# Tuning a minibinder against a Colossusvirus peptidase C39 domain

The target is a peptidase C39 domain-containing protein from Colossusvirus, and the chain shown may be just one domain of it.

Target sequence: MKVQFLTEQEHRLRLRAAHPRWKTQTKTHDPENGIEGNCTQAAFASLLGMELEEVPDFNTLHQGDEHAGAFWHHLYSWCREQGWLLQMRPANHVPDILYLADGPSPRGVGHFVIMKEGEIFHDPHPSRAGILEVKHTWMLLPVDPAEMKKVA

Starting design: DEEKEKLKLFLVAFLQFVGGPGLSVEEIEKIADELAAGKNEKLAKAFKKAYGKISKKEHKKAVEIIKKEADVDFSDDAVDSAYDQLNSPPSD

Folding the sequences together gives this model.
């Protein structure tokens, strides 16, 4: 059944998210030295229960490309290679699984955090100050349930 | 065909930022596939132009091209925001 299959995929995601290894960024926004922080790497590693080194530093990767949206290209591509479709949802969307949100941080730049039930659950920034508002919410969805079975 | 896949992924990101809650994942993927395959040649050309790295001035020109050539009802704010977000990744 279609609902039963999606429930199984959702359950696997919830189990992974229920026992994540919370990661903290190893670098933060430092424009004077030309450094972009790795909040995205740490947030996705946290959500997926991966070591930081297993997730690309998308902010460094996109600096080697000169096309618009290079950061998002690398992020969406990597998620797809891992079997996930990254999908943006409205700021007020509250799924019943762990998810991400982006928004401005107190440091004045865009930031990713992990959300649970409409509240910030983990902020990968060492300050743990979170974001000032949610601009978008994000979910990882299985790309294809049949292909997920092949990979699994 | 690597260029088609890169264009598709760019379009997926752009359409999510522009379309917001009104587009499903399946609809976004379908539109991105069609545009990457060259369906609606004017719109496909506009997105290819926006795909390359562009200055702030060229960004605004690409936005006007998309709105005019595609005959789509994107809000001006959504289109501007989408381009800004494509060029301003979370860097915290």
């Amino acid at each position: 059944m279609k609902v039963q299959f999606l429930t199984e995929q959702e359950h696997r995601l919830r189990l992974r998210a229920a026992h994540p290894r919370w990661k903290t960024q190893t670098k933060t926004h430092d424009p004077e030295n030309g450094i972009e922080g790795n909040c995205t790497q740490a947030a996705f590693a946290s959500l997926l229960g991966m070591e930081l080194e297993e997730v690309p530093d998308f902010n460094t990767l996109h600096q080697g490309d000169e096309h618009a949206g290079a950061f998002w290209h690398h992020l969406y591509s990597w998620c797809r290679e891992q079997g996930w479709l990254l999908q943006m949802r409205p700021a007020n969307h509250v799924p019943d699984i762990l998810y991400l949100a982006d928004g401005p941080s107190p440091r004045g730049v865009g930031h990713f955090v992990i959300m649970k039930e409409g509240e910030i659950f983990h902020d990968p920034h060492p300050s743990r100050a979170g974001i000032l508002e949610v601009k978008h919410t994000w979910m990882l969805l299985p790309v294809d349930p049949a292909e997920m079975k092949k990979v699994a | 065909d690597e260029e088609k896949e890169k264009l598709k992924l760019f379009l997926v990101a752009f359409l999510q930022f522009v379309g917001g809650p009104g587009l499903s994942v399946e609809e976004i993927e379908k539109i991105a596939d069609e545009l990457a395959a060259g369906k609606n040649e004017k719109l496909a050309k506009a997105f290819k132009k926006a795909y390359g790295k562009i200055s702030k001035k060229e960004h605004k020109k690409a936005v006007e091209i998309i709105k005019k050539e595609a005959d789509v009802d994107f809000s001006d704010d959504a289109v501007d925001s989408a381009y800004d977000q494509l060029n301003s990744p979370p860097s915290d």

All structures and binding effects here come from a model, so experiments might tell a different story.

The 92-residue minibinder lays helix 1 along a target helix bearing W72, H73, Y76, S77 and R80. Binder Q16 and F17 reach over to neighboring target strands, while E29 on helix 2 forms a salt bridge with R80. The loop at binder Y51 and the end of helix 5 meet the target around A68 and G69. Finally, the binder's tail, P89 to D92, runs past target F71 to a patch spanning R107 to F112.

Each mutant is built from the best design so far and compared with it. Mutations always refer to the binder.

## The tail, helix 5 and the central loop

The first mutant is P89Y+D92E. P89 rests on target F71, and D92 hydrogen-bonds to S105 and H111 and forms a salt bridge with R107. Predicted binding hardly moves, so the starting design stays. Y89 reaches further, to target E36, H62 and W72, while E92 keeps the salt bridge but gives up the hydrogen bond to H111. A larger footprint alone evidently need not help.

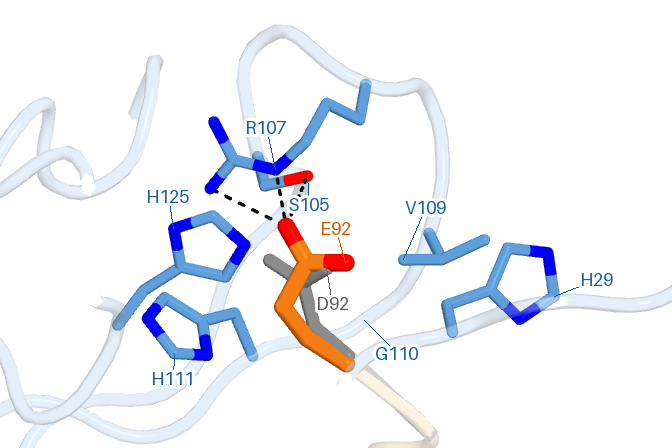
D92E beside target S105, R107 and H111, with the old side chain gray, the new one orange and target residues blue. Each close-up shows one of several predicted models, with close polar atoms joined by dashes; a bond that most other predictions lack is treated as absent in the text.

In Y51F+Q85F, the original loop tyrosine leans on target H67, and the helix 5 glutamine hydrogen-bonds to H136. The predicted effect is neutral, and neither mutation is kept. F51 retains the tyrosine's contacts, suggesting the hydroxyl does little here. F85 trades the bond to H136 for contact with target W72, D102, H136 and W138, perhaps an even exchange.

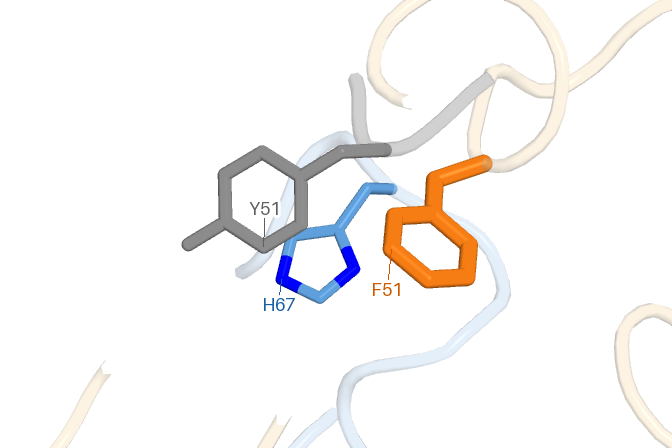
Y51F next to target H67.

K8E+G52N changes a helix 1 lysine near the like-charged target R80 and a loop glycine that grazes E66 and A68. This mutant is less likely to bind, by the model, and is dropped. It cannot be placed reliably on the target, so there are no new contacts to read. An acid near R80 sounds attractive, but losing glycine might strain the loop, and the two effects cannot be separated.

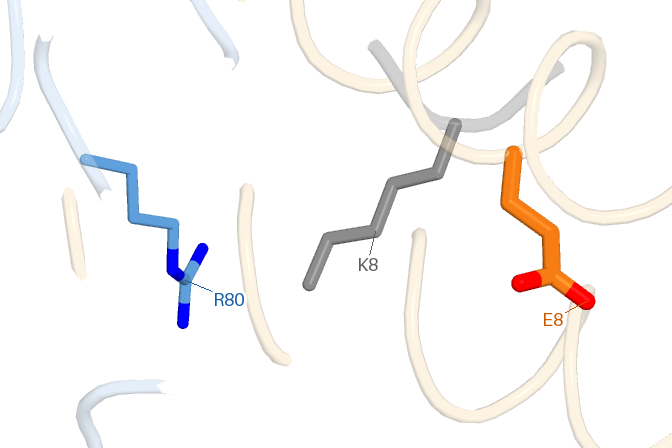
K8E and target R80.

Next comes K6M+K53R. K6, on helix 1, lies against target H73, while loop residue K53 has no lasting partner. The pair is predicted to be harmless but no improvement, and is left behind. M6 only brushes H73, and R53 gains contact and a backbone hydrogen bond with target E66. Small gains and losses may cancel.

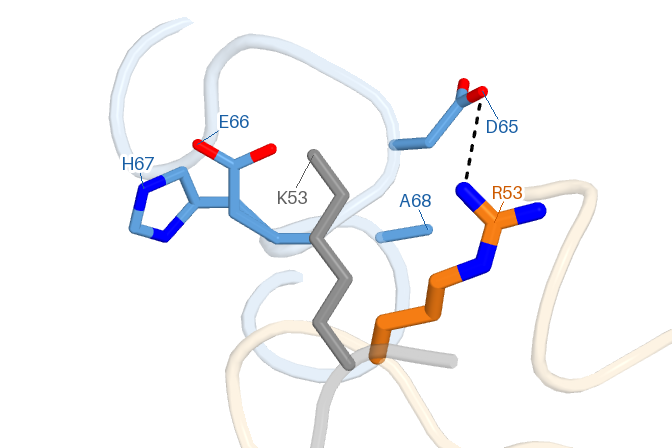
K53R near target D65, E66, H67 and A68.

## Helices 1 and 2 around Y76

L9I+V25G alters a helix 1 leucine touching target S77 and a helix 2 valine resting on strand residues L85 and Q87. The mutant is predicted to bind more tightly and becomes the best design so far. I9 spans target H73, Y76 and S77, and binder V12 now meets Y76, while G25 loses most of the valine's contact. A closer fit of helix 1 is a plausible reason, although neither mutation is tested alone here.

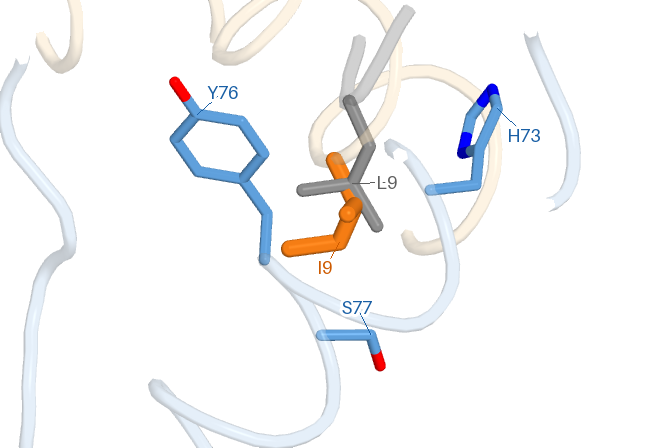
L9I against target H73, Y76 and S77.

F17W+G25V enlarges the ring that sits among target W72, M88 and W138, and restores valine where glycine skims L85 and Q87. The combination underperforms in silico and is discarded. W17 finds the same partners as phenylalanine and V25 touches L85, but binder V12 and Q16 no longer lie snugly against Y76. The larger ring may push helix 1 out of position, though this pair cannot establish that.

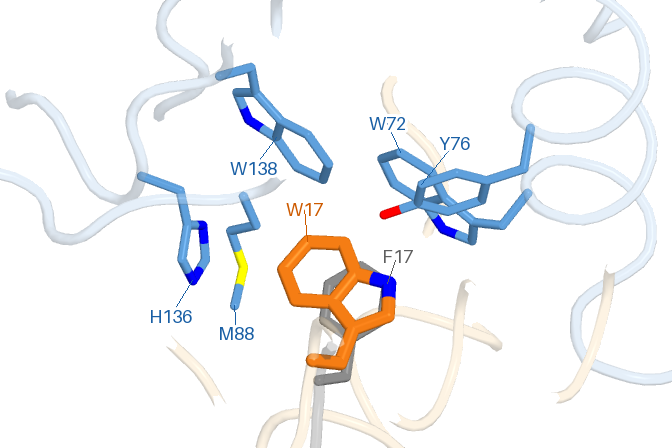
F17W among target W72, Y76, M88, H136 and W138.

A13I+A44D replaces a helix 1 alanine touching target Y76 and a helix 3 alanine with no steady target contact. Here the predicted effect is positive, and both mutations are carried forward. I13 reaches target W72 and H73 as well as Y76, although binder I9 slips off Y76. Filling space between aromatic rings with a hydrophobic side chain is the likely benefit. D44 makes no steady contact, but an indirect contribution remains possible.

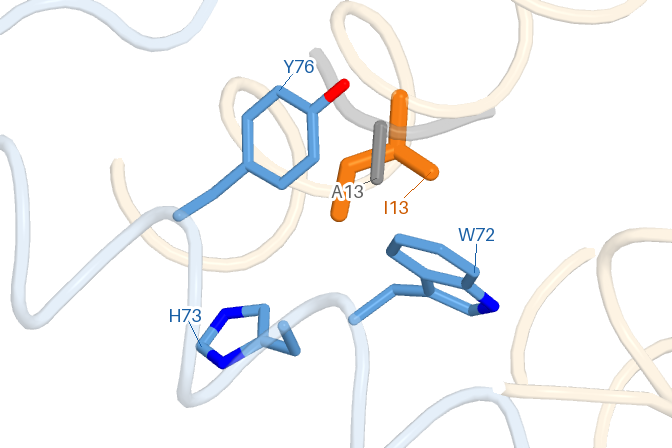
A13I beside target W72, H73 and Y76.

K6R revisits the lysine lying on target H73. By the model, binding is about as likely as before, so lysine stays. Arginine keeps the same contact, as might be expected of another long, positive side chain.

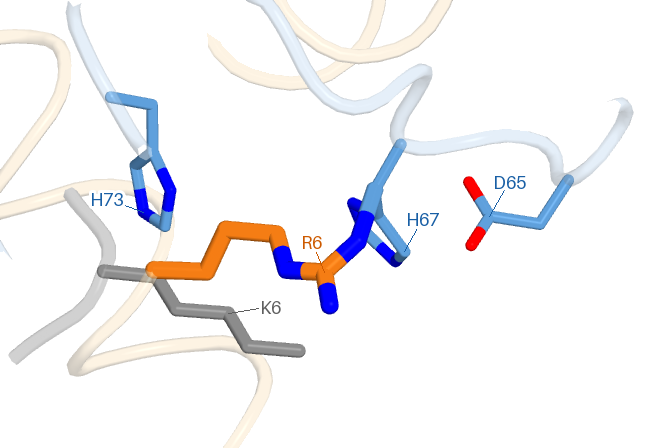
K6R with target D65, H67 and H73.

Q16R+E29G changes two polar contacts. Q16 hydrogen-bonds to target Y76 and the backbone of L86 and M88, while E29 pairs with R80 and touches F5. The mutant is predicted to bind far more weakly and is rejected. R16 still touches Y76 but loses those hydrogen bonds, and G29 has no steady partner. Glutamine's amide can both donate and accept hydrogen bonds, whereas arginine's side chain only donates. That mismatch, the missing salt bridge or both could be responsible.

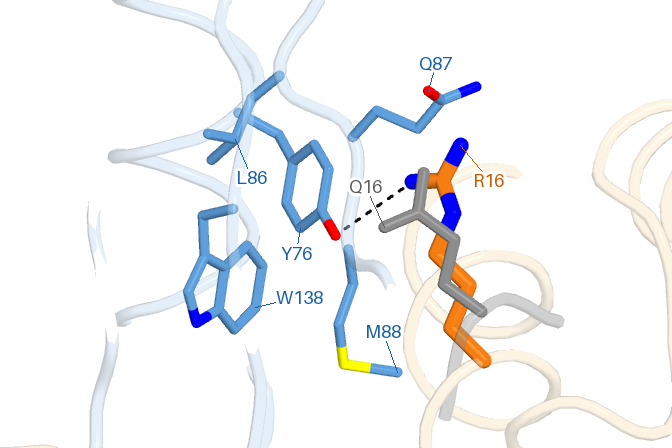
Q16R near target Y76, L86, Q87, M88 and W138.

G25V, on its own, replaces the glycine that now lightly contacts target F5 and Q87. It outperforms the best design so far in silico and takes its place. V25 nestles against target F5, Q87 and L141, and binder Y51 gains a hydrogen bond to H73. Valine probably covers surface that glycine leaves bare. In hindsight, this points to L9I as the useful half of L9I+V25G and F17W as the costly half of F17W+G25V, although the surrounding design has since changed.

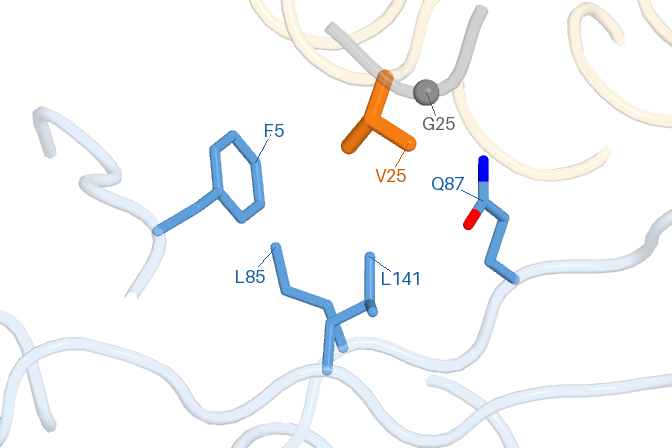
G25V against target F5, L85, Q87 and L141.

## Helix 5 near G69

L86F changes a binder leucine that only skirts target A68, G69 and W72. The mutation is predicted to be helpful and is kept. F86 lies on G69, and its backbone hydrogen-bonds to W72. Binder Y51 loses its bond to H73, but its backbone now bonds to target G69 and A70, and that of binder G52 to G69. Glycine's lack of a side chain may let the flat ring come close and the loop settle alongside.

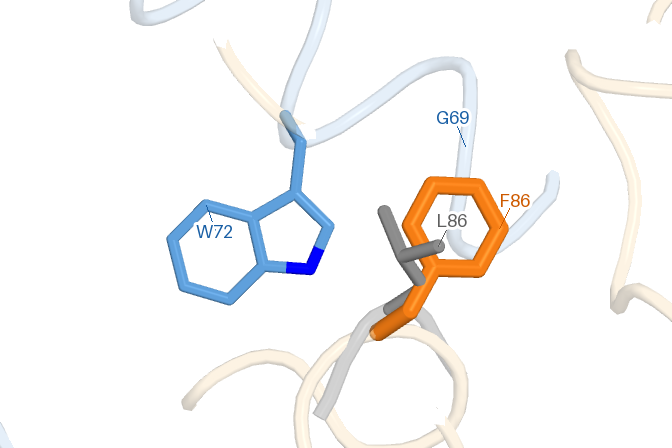
L86F beside target G69 and W72.

## Along helix 1

Q16I puts a hydrophobic residue in place of the glutamine bonded to target Y76, L86 and M88. The predicted effect is strongly negative, so Q16 remains. I16 touches Y76 and M88 but has no polar group to reproduce the hydrogen bonds. With binder E29 intact this time, the result isolates position 16. Both replacements lose the amide's bonds, suggesting that these matter more than simply filling the space.

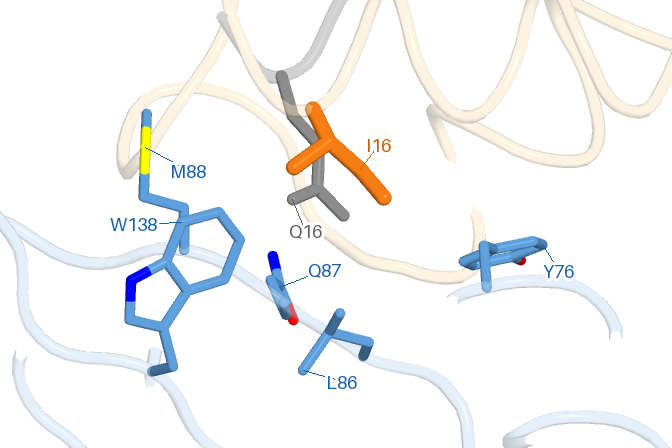
Q16I near target Y76, L86, Q87, M88 and W138.

V18A trims a valine that makes no steady contact with the target. The mutant is less likely to bind, by the model, and is set aside. A18 also has no partner, so direct contacts cannot explain this. Elsewhere, the hydrogen bonds from binder Y51 to A70, G52 to G69 and Q85 to H136 disappear, hinting that valine supports the binder's shape.

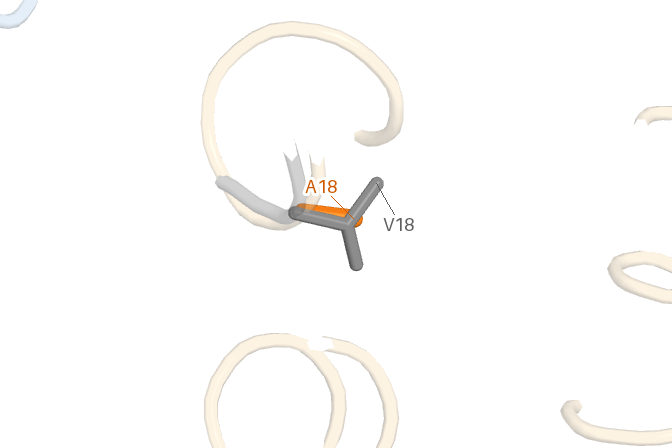
V18A, with no target residue close enough to be drawn.

I13V shortens the isoleucine resting on target W72 and Y76 by one carbon. Predicted binding is much weaker, and isoleucine is retained. V13 touches the same rings, but the loop's backbone bonds from binder Y51 to A70 and G52 to G69 are lost. Together with A13I+A44D, this suggests that the site needs isoleucine's full bulk, possibly to seat the rest of the interface too.

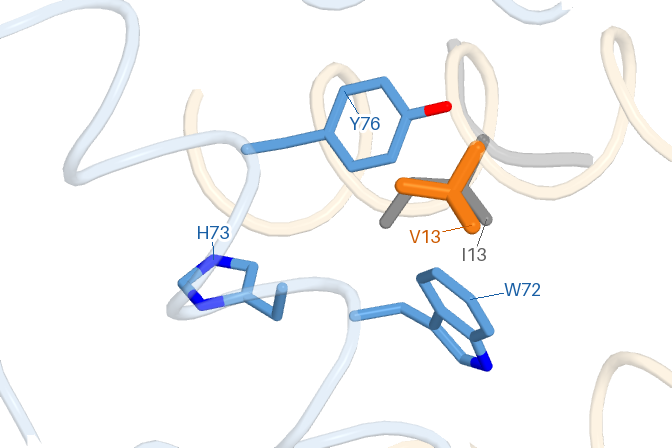
I13V beside target W72, H73 and Y76.

E5M swaps a binder glutamate that has no lasting target partner. The model sees essentially no difference, and E5 stays. Methionine finds no steady contact either, so its hydrophobic side chain probably has little to offer here.

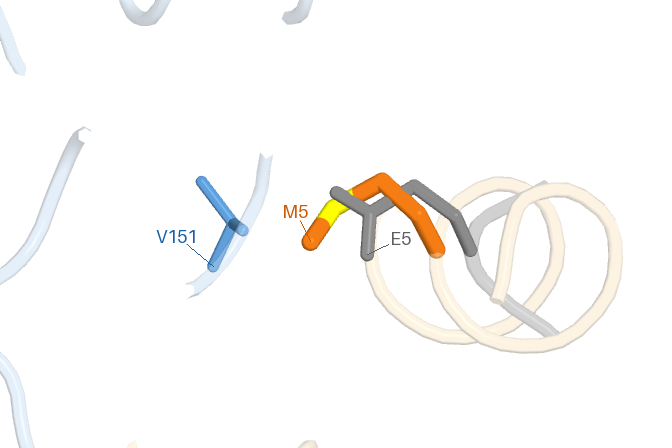
E5M with target V151.

## The resulting complex

The best design overall carries L9I+A13I+A44D+L86F, with valine restored at position 25. It far outperforms the starting design in silico, and its interface is modelled with confidence.

Final design: DEEKEKLKIFLVIFLQFVGGPGLSVEEIEKIADELAAGKNEKLDKAFKKAYGKISKKEHKKAVEIIKKEADVDFSDDAVDSAYDQFNSPPSD

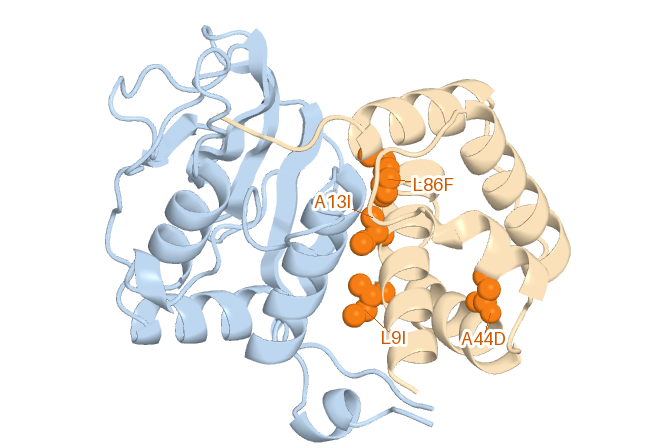
The whole final complex, with the target pale blue, the binder pale orange and side chains that differ from the start as orange spheres.

## What this target wants

The predictions favor a well-filled hydrophobic face on binder helix 1, with a precise polar anchor. The clearest preferences are isoleucine at 13, against target W72 and Y76, and glutamine at 16, bonded to Y76 and the backbone of L86 and M88. Isoleucine at 9 and phenylalanine at 17 also appear suitable, though their evidence comes from paired mutations.

Around that center, the model prefers valine to glycine at binder position 25, near target Q87, and phenylalanine to leucine at 86, over target G69. The binder's Y51 and G52 contribute backbone hydrogen bonds, and V18 seems to help indirectly. The salt bridges from binder E29 to target R80 and D92 to R107 persist, as does the contact of binder P90 with F71 and W72, but their individual worth is untested.

The changes the predictions argue against most clearly are replacing Q16 and shrinking I13 or V18. Tryptophan at 17 and the K8E+G52N pair also call for caution. The swaps tried at binder positions 5, 6, 51, 53, 85, 89 and 92 bring no predicted gain, even where they add contacts.